Binder design against an AraC effector-binding domain

The target was an AraC effector-binding domain-containing protein from an unclassified Raineyella.

Target sequence: MTPDPGTPSTTPRSPMPSPEAFVPHVRDVGPVALAVIRDTVGMEELPAFFDRAYRQVLETIERQGLHRLGAPVGVYYGQPGETVDFAAGFPVSGRVLPDGDVAPGELPGGRVAEMIHRGSYDTLAASYQKLEDWMREQGHTAAPIVWETYLTMPTPEGNPDDMLTQLSWLLVGPGTPSGDDDERHQRR

Starting minibinder: RRLTEAEREELRRELVREVRRHGYDGPAASPIFRYFEAILADDESGITPEEFRQRMDEVFSRRQ

The two are predicted to dock like this:
Amino acid sequence: MTPDPGTPSTTPRSPMPSPEAFVPHVRDVGPVALAVIRDTVGMEELPAFFDRAYRQVLETIERQGLHRLGAPVGVYYGQPGETVDFAAGFPVSGRVLPDGDVAPGELPGGRVAEMIHRGSYDTLAASYQKLEDWMREQGHTAAPIVWETYLTMPTPEGNPDDMLTQLSWLLVGPGTPSGDDDERHQRR
Amino acid sequence: RRLTEAEREELRRELVREVRRHGYDGPAASPIFRYFEAILADDESGITPEEFRQRMDEVFSRRQ
């Protein structure tokens, strides 16, 4: 019995993003419920924060009988500085009850400029530059909320050049969000 | 006055080296790169290569 050396495209879909996903584009997305730990974190504290947050959120999801619905995410609230206002966690099947540092969170819905970065984290700059240049060329205005979806996680056995990270940048509309803030619905 | 493209590329290579030297090889490296890339991308900052290196030293020197 040998491993599947020529892995066909019929296995789970996440390893085969379409070519369009690797170039900048806009999507209209709905909000996504998260279980997260959010904190203002200094640069040298980030590795420990990421390791702790990821582990604690997973343990809490399991303890509450919820399901992870996707890859880990990291959300940036505001501009980078010597500290970062940052939330780490997972999309989750229901609303997590607060437990220790773990709390419910959300990826905002709206229009999002995004692309998938292929490679290690030290080459992310090229993808961010490409996305930012594209947004300028298209006339899009970025909101100060960015998130990364870690479609593959680094492992000792993995090849860093094959890692996939989706970059998502919330866009500001010219006056109104893209039409889903309809408050008409307070029906009982 | 402004960083040339060659200077920016050199500083980016130095940043990668410092991140690796300090053991940031997971997703936590991303916000560090985001911070410094924003500095490099700001044509109005007026930062010199030496000032950029000082900022890296401030961020990384307390890793211990």

All structures and binding outcomes were computed, not measured.

When p.Phe33Asn and p.Arg34Tyr were applied to the starting binder, the initial incumbent, predicted binding weakened greatly. In the binder's second helix, Phe33 had rested on target Tyr121 and Asp122, and Arg34 on target Tyr76, Pro80 and Tyr128. The variant could not be placed reliably, so neither loss could be singled out.

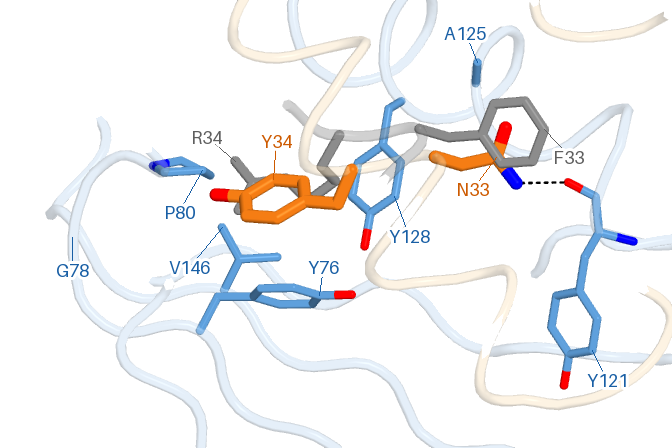
Binder changes p.Phe33Asn and p.Arg34Tyr near target Tyr76, Pro80, Tyr121 and Tyr128, with old side chains gray, new ones orange and target residues blue. Each close-up shows one of several predicted models, with close polar atoms joined by dashes; some don't hold up in repeat predictions, and the text doesn't count them.

Computed against the incumbent, p.Ala28Trp with p.Arg34Val was negative for binding. Binder Ala28, also in the second helix, had fitted against target Leu46, Pro47 and Phe50. Tryptophan may have been too bulky there, and valine lacks arginine's reach, but the variant's position was uncertain.

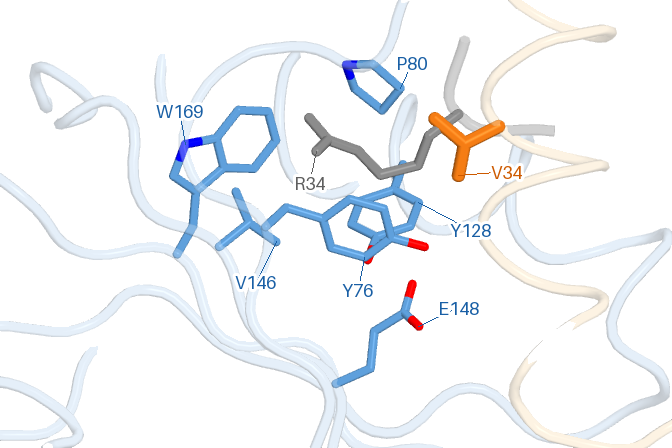
Binder p.Arg34Val beside target Tyr76, Pro80 and Tyr128.

Carrying p.Pro31Val and p.Phe33Asn, the binder probably bound about as well as the incumbent. In the second helix, Pro31 had touched target Leu46 and Tyr76, and valine added Met43, Phe50 and Phe86. Binder Pro27 also gained target Tyr54, while Asn33 kept target Asp122 but lost Tyr121. Gains and losses may have cancelled, and the starting design stayed.

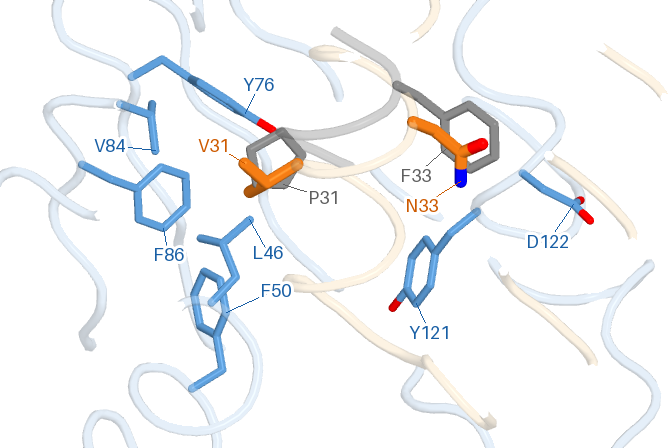
Binder p.Pro31Val and p.Phe33Asn among target Leu46, Phe50, Tyr76, Phe86 and Asp122.

Introduced together, p.Arg20Lys and p.Ser30Ile compromised predicted affinity. Arg20, in the binder's first helix, had formed a salt bridge with target Asp122, and Ser30, in the second, had hydrogen-bonded to target Tyr76 and Glu148. No dependable pose emerged. Lysine keeps the charge whereas isoleucine has no hydroxyl, making position 30 the likelier cause.

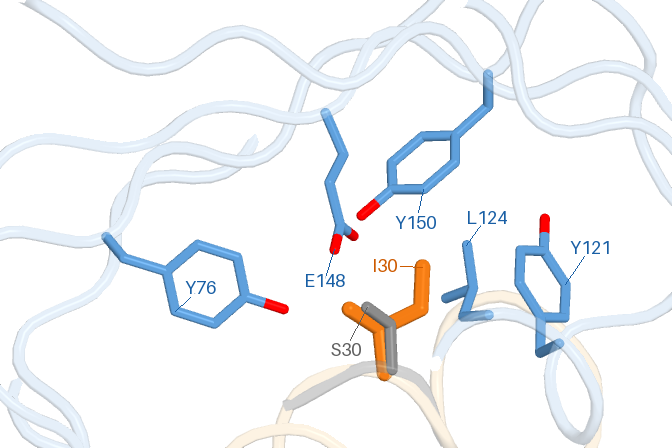
Binder p.Ser30Ile, overlaid on the earlier pose, near target Tyr76 and Glu148.

With p.Tyr24Phe and p.Pro27Ser applied, modelled binding fell sharply. Tyr24, in a binder loop, had leaned on target Pro47, and Pro27, early in the second helix, on target Phe50, Tyr121, Tyr150 and Met153. The new arrangement was unresolved, but small, polar serine plausibly suited those nonpolar surfaces less than proline's ring.

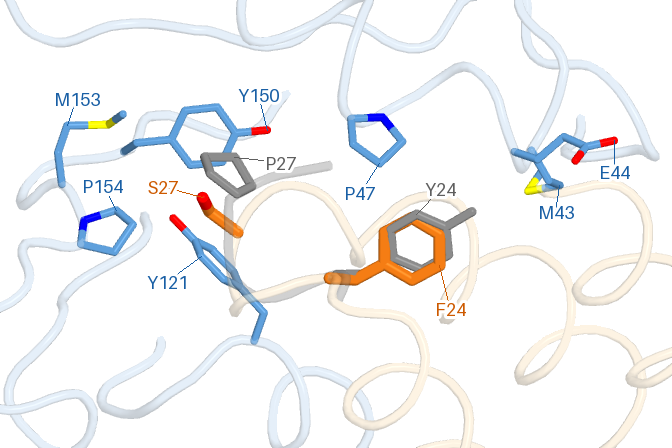
Binder p.Tyr24Phe and p.Pro27Ser, overlaid on the earlier pose, near target Pro47, Tyr121 and Tyr150.

The computed outcome of p.Ile32Phe with p.Arg34Glu was strongly negative. Ile32, in the binder's second helix, had lain against target Met43. Phenylalanine added bulk there, while glutamate shortened position 34 and reversed its charge. Without a trustworthy pose, either could have been responsible.

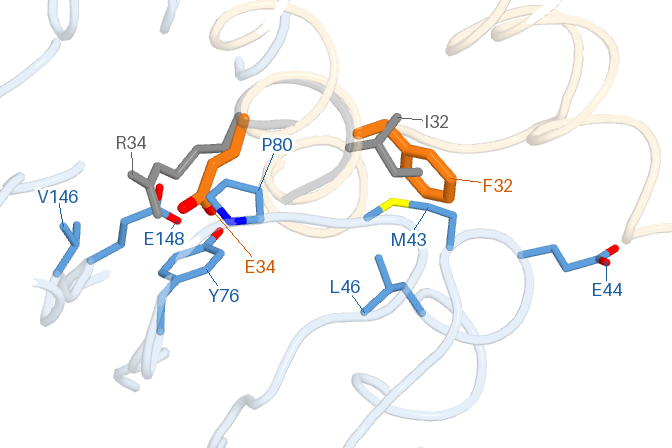
Binder p.Ile32Phe and p.Arg34Glu, overlaid on the earlier pose, near target Met43, Tyr76 and Pro80.

Carrying p.Pro27Thr and p.Ala29Met, the design was probably a much weaker binder. Ala29, in the binder's second helix, had only grazed target Tyr121. The variant's placement was unclear, but a second polar replacement of Pro27 suggested that its ring mattered, for packing or for shaping the helix's start.

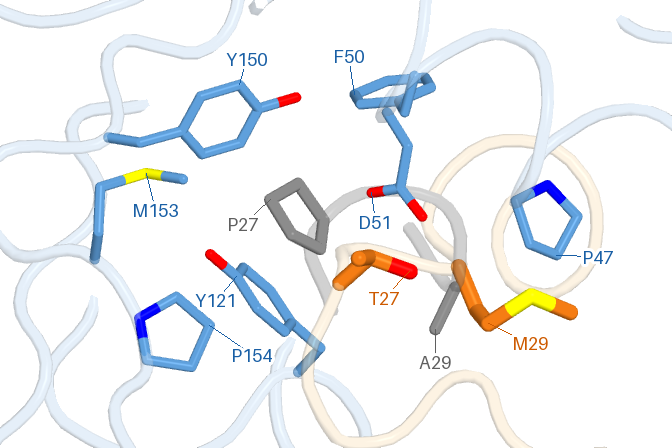
Binder p.Pro27Thr and p.Ala29Met, overlaid on the earlier pose, near target Phe50, Tyr121 and Tyr150.

Introducing p.Tyr24Ala and p.Gly26Ser lowered expected affinity. Alanine removed the ring that had met target Pro47. Gly26, in the same binder loop, had just brushed target Tyr121 and Pro154, and serine may have restricted the backbone there. No firm pose was available to check either idea.

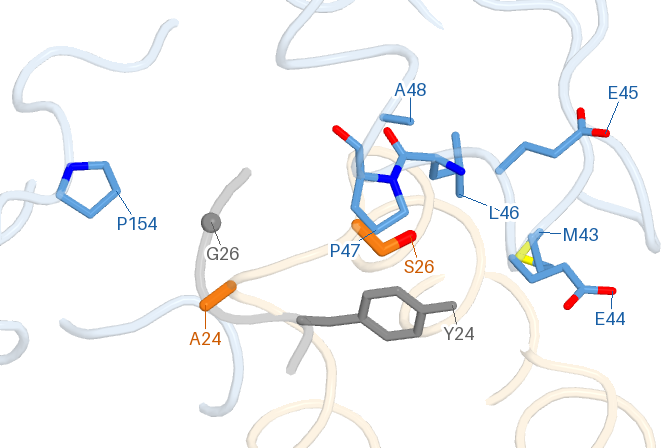
Binder p.Tyr24Ala and p.Gly26Ser, overlaid on the earlier pose, near target Pro47 and Pro154.

When p.Phe33Ile and p.Arg34Val were applied, predicted binding weakened and the pose became uncertain. Both new side chains were shorter and branched near the backbone. Since the binder had tolerated losing Phe33 in round three, suspicion fell more on Arg34 and its reach to target Tyr76, Pro80 and Tyr128.

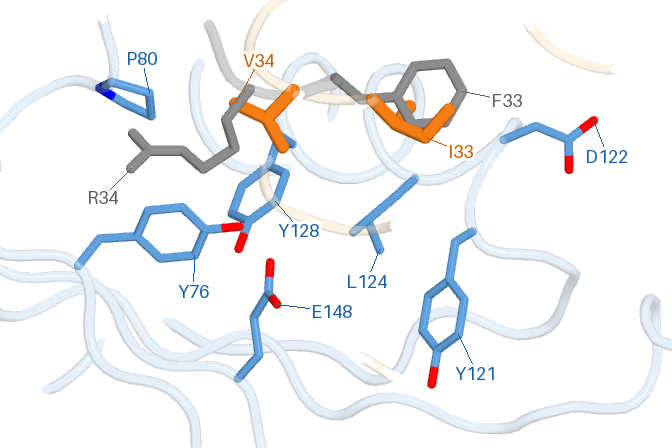
Binder p.Phe33Ile and p.Arg34Val near target Tyr76, Pro80, Tyr121 and Tyr128.

Computed against the incumbent, p.Ser30Trp with p.Arg34His was markedly unfavorable. A large ring replaced the small hydroxyl that had bonded to target Tyr76 and Glu148, and histidine is shorter than arginine and usually uncharged. Crowding was plausible, though the complex could not be modelled with confidence.

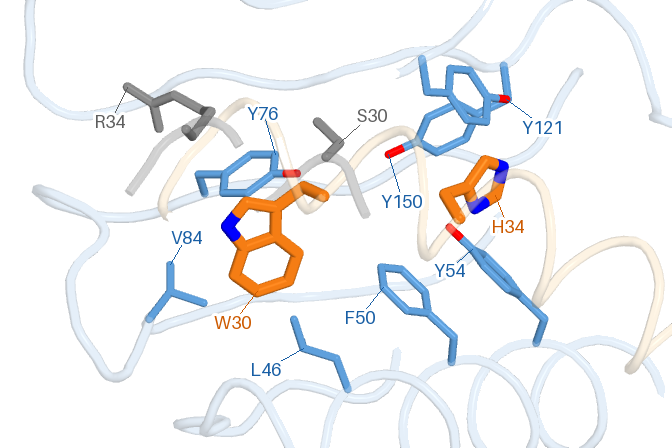
Binder p.Ser30Trp and p.Arg34His with target Phe50, Tyr76, Tyr121 and Tyr150.

Carrying p.Arg12Lys and p.Pro31Tyr, the binder probably held less tightly. Arg12, in its first helix, had made no lasting target contact, which pointed toward position 31. The pose was doubtful, but tyrosine may have overfilled the space by target Leu46 and Tyr76 that had accepted valine.

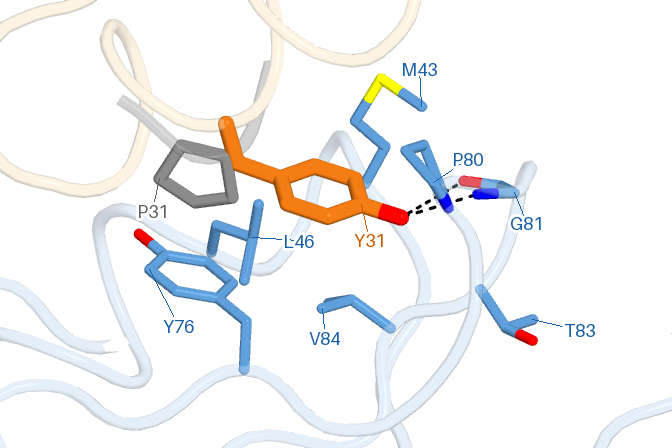
Binder p.Pro31Tyr near target Met43, Leu46, Tyr76 and Val84.

Introduced together, p.Ser30Asp and p.Arg62Met reduced predicted affinity. Arg62, in the binder's third helix, had only skimmed target Glu44. Aspartate at position 30 could have been repelled by target Glu148, although no reliable pose confirmed this. The starting design remained the incumbent.

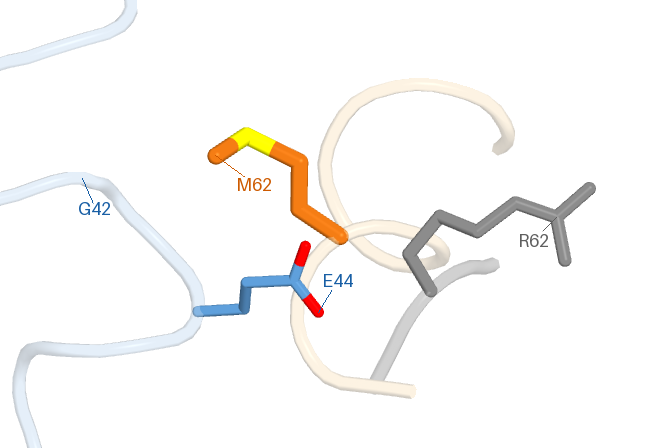
Binder p.Arg62Met, overlaid on the earlier pose, near target Gly42 and Glu44.

When p.Pro31Ile and p.Phe33His were applied, predicted binding strengthened greatly, and the variant became the incumbent. Beyond proline's contacts with target Leu46 and Tyr76, Ile31 reached Met43, Phe50, Val84 and Phe86. Its backbone also hydrogen-bonded to target Tyr76. His33 kept target Asp122 but lost Tyr121, and binder Pro27 gained target Tyr54. Isoleucine seemingly filled the hydrophobic pocket better than valine without tyrosine's bulk, though histidine's share could not be separated.

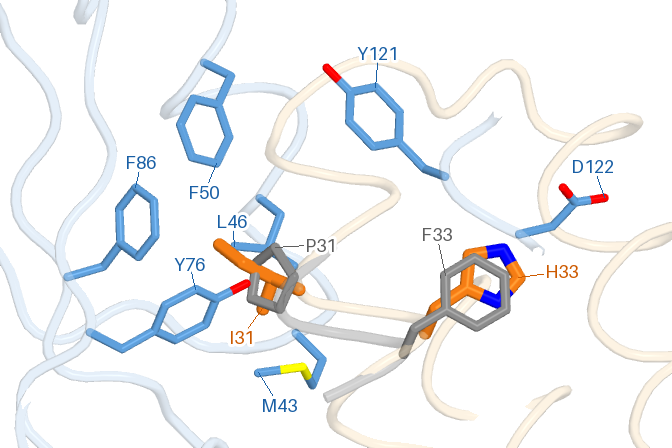
Binder p.Pro31Ile and p.Phe33His among target Met43, Leu46, Phe50, Tyr76, Phe86 and Asp122.

Computed against this incumbent, p.Ile31Val with p.Arg34Glu was strongly negative, and the pair was dropped. Val31 lost target Met43, Val84 and the backbone bond to Tyr76. Glu34 retained target Tyr128 but not Tyr76 or Pro80. Binder Arg20 lost its salt bridge, Ser30 its bond to target Tyr76, and Ile32 its contact with target Met43. Although binder Asp25 picked up target Pro154, binder Glu58 came near the like-charged target Glu44. The shorter side chains appeared to have unsettled the wider interface.

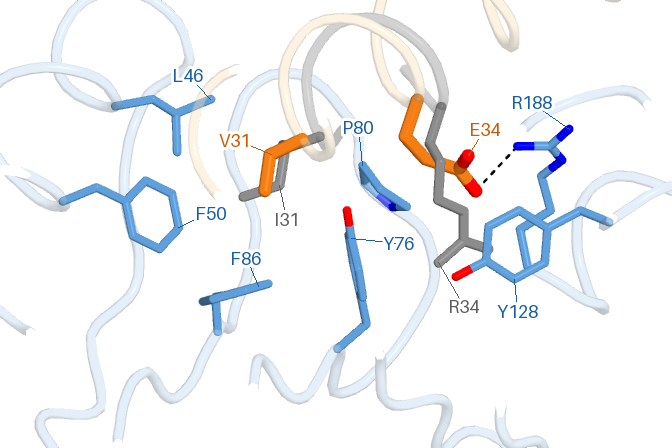
Binder p.Ile31Val and p.Arg34Glu near target Leu46, Phe50, Tyr76, Pro80 and Tyr128.

Carrying p.Val19Ala and p.Ile32Val, the design was probably a stronger binder, and it became the incumbent. Position 19, in the first helix, had no persistent target contact before or after. Ile32 had pressed on target Met43 and Leu46, whereas valine only brushed them. Meanwhile, binder Tyr24 gained a hydrogen bond to the target's Met43 backbone, and both it and binder Ala28 gained packing on target Leu46. Trimming may have let these neighbors settle closer, but neither change was tested alone.

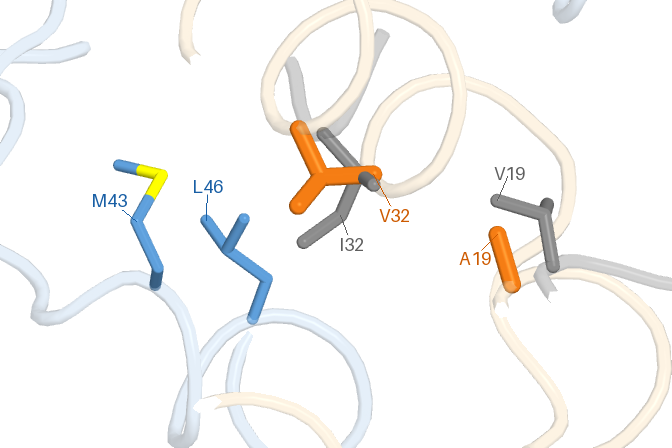
Binder p.Ile32Val and p.Val19Ala, with target Met43 and Leu46.

Introduced into that design, p.Val32Tyr and p.Arg62Ile severely compromised predicted affinity and were not kept. Tyr32 packed on target Met43 and Leu46 and bonded to the Met43 backbone, while Ile62 settled against target Glu44. Binder Asp25 gained target Pro154, and binder Arg55 formed a salt bridge with target Glu44. However, the previous round's gains at binder Tyr24 and Ala28 vanished. Tyr32 seemed to have displaced Tyr24, a reminder that new contacts can cost more useful ones.

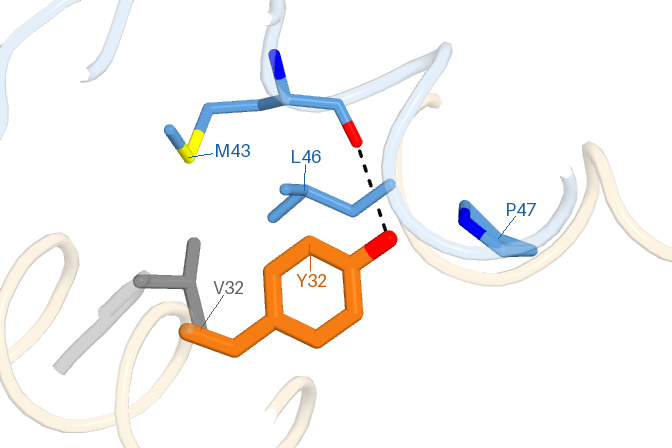
Binder p.Val32Tyr beside target Met43, Leu46 and Pro47.

The best design carried p.Val19Ala, p.Pro31Ile, p.Ile32Val and p.Phe33His. It had a confidently modelled interface and was predicted to bind far better than the start.

Final minibinder: RRLTEAEREELRRELVREARRHGYDGPAASIVHRYFEAILADDESGITPEEFRQRMDEVFSRRQ

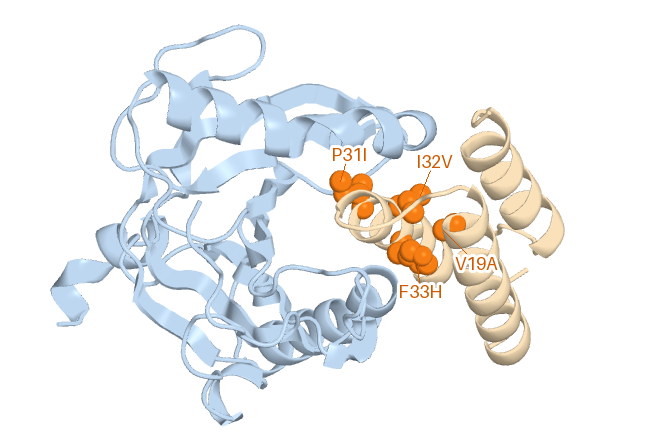
The final complex, with the target pale blue, the binder pale orange and side chains differing from the start as orange spheres.

Because changes came in pairs, the preferences at single positions remained inferences. The predictions favored a binder anchored by its second helix, with isoleucine at position 31 in the pocket of target Met43, Leu46, Phe50, Tyr76, Val84 and Phe86. Around it, they favored Pro27 against the target's aromatic rings, a small Ala28, the Ser30 hydroxyl for target Tyr76 and Glu148, and a long, positive Arg34 for target Tyr76, Gln79, Pro80 and Tyr128. A modest valine at binder position 32 appeared to leave room for Tyr24 to bond to the target's Met43 backbone. Target Asp122 was met by binder Val16, His33 and the Arg20 salt bridge, while binder Tyr35 covered target Met43, Pro80 and Gly81.

On the binder, the predictions argued against large aromatics at 28, 30, 31 and 32, small polar replacements for Pro27, acids at 30 and 34, and giving up Tyr24, Ser30 or Arg34.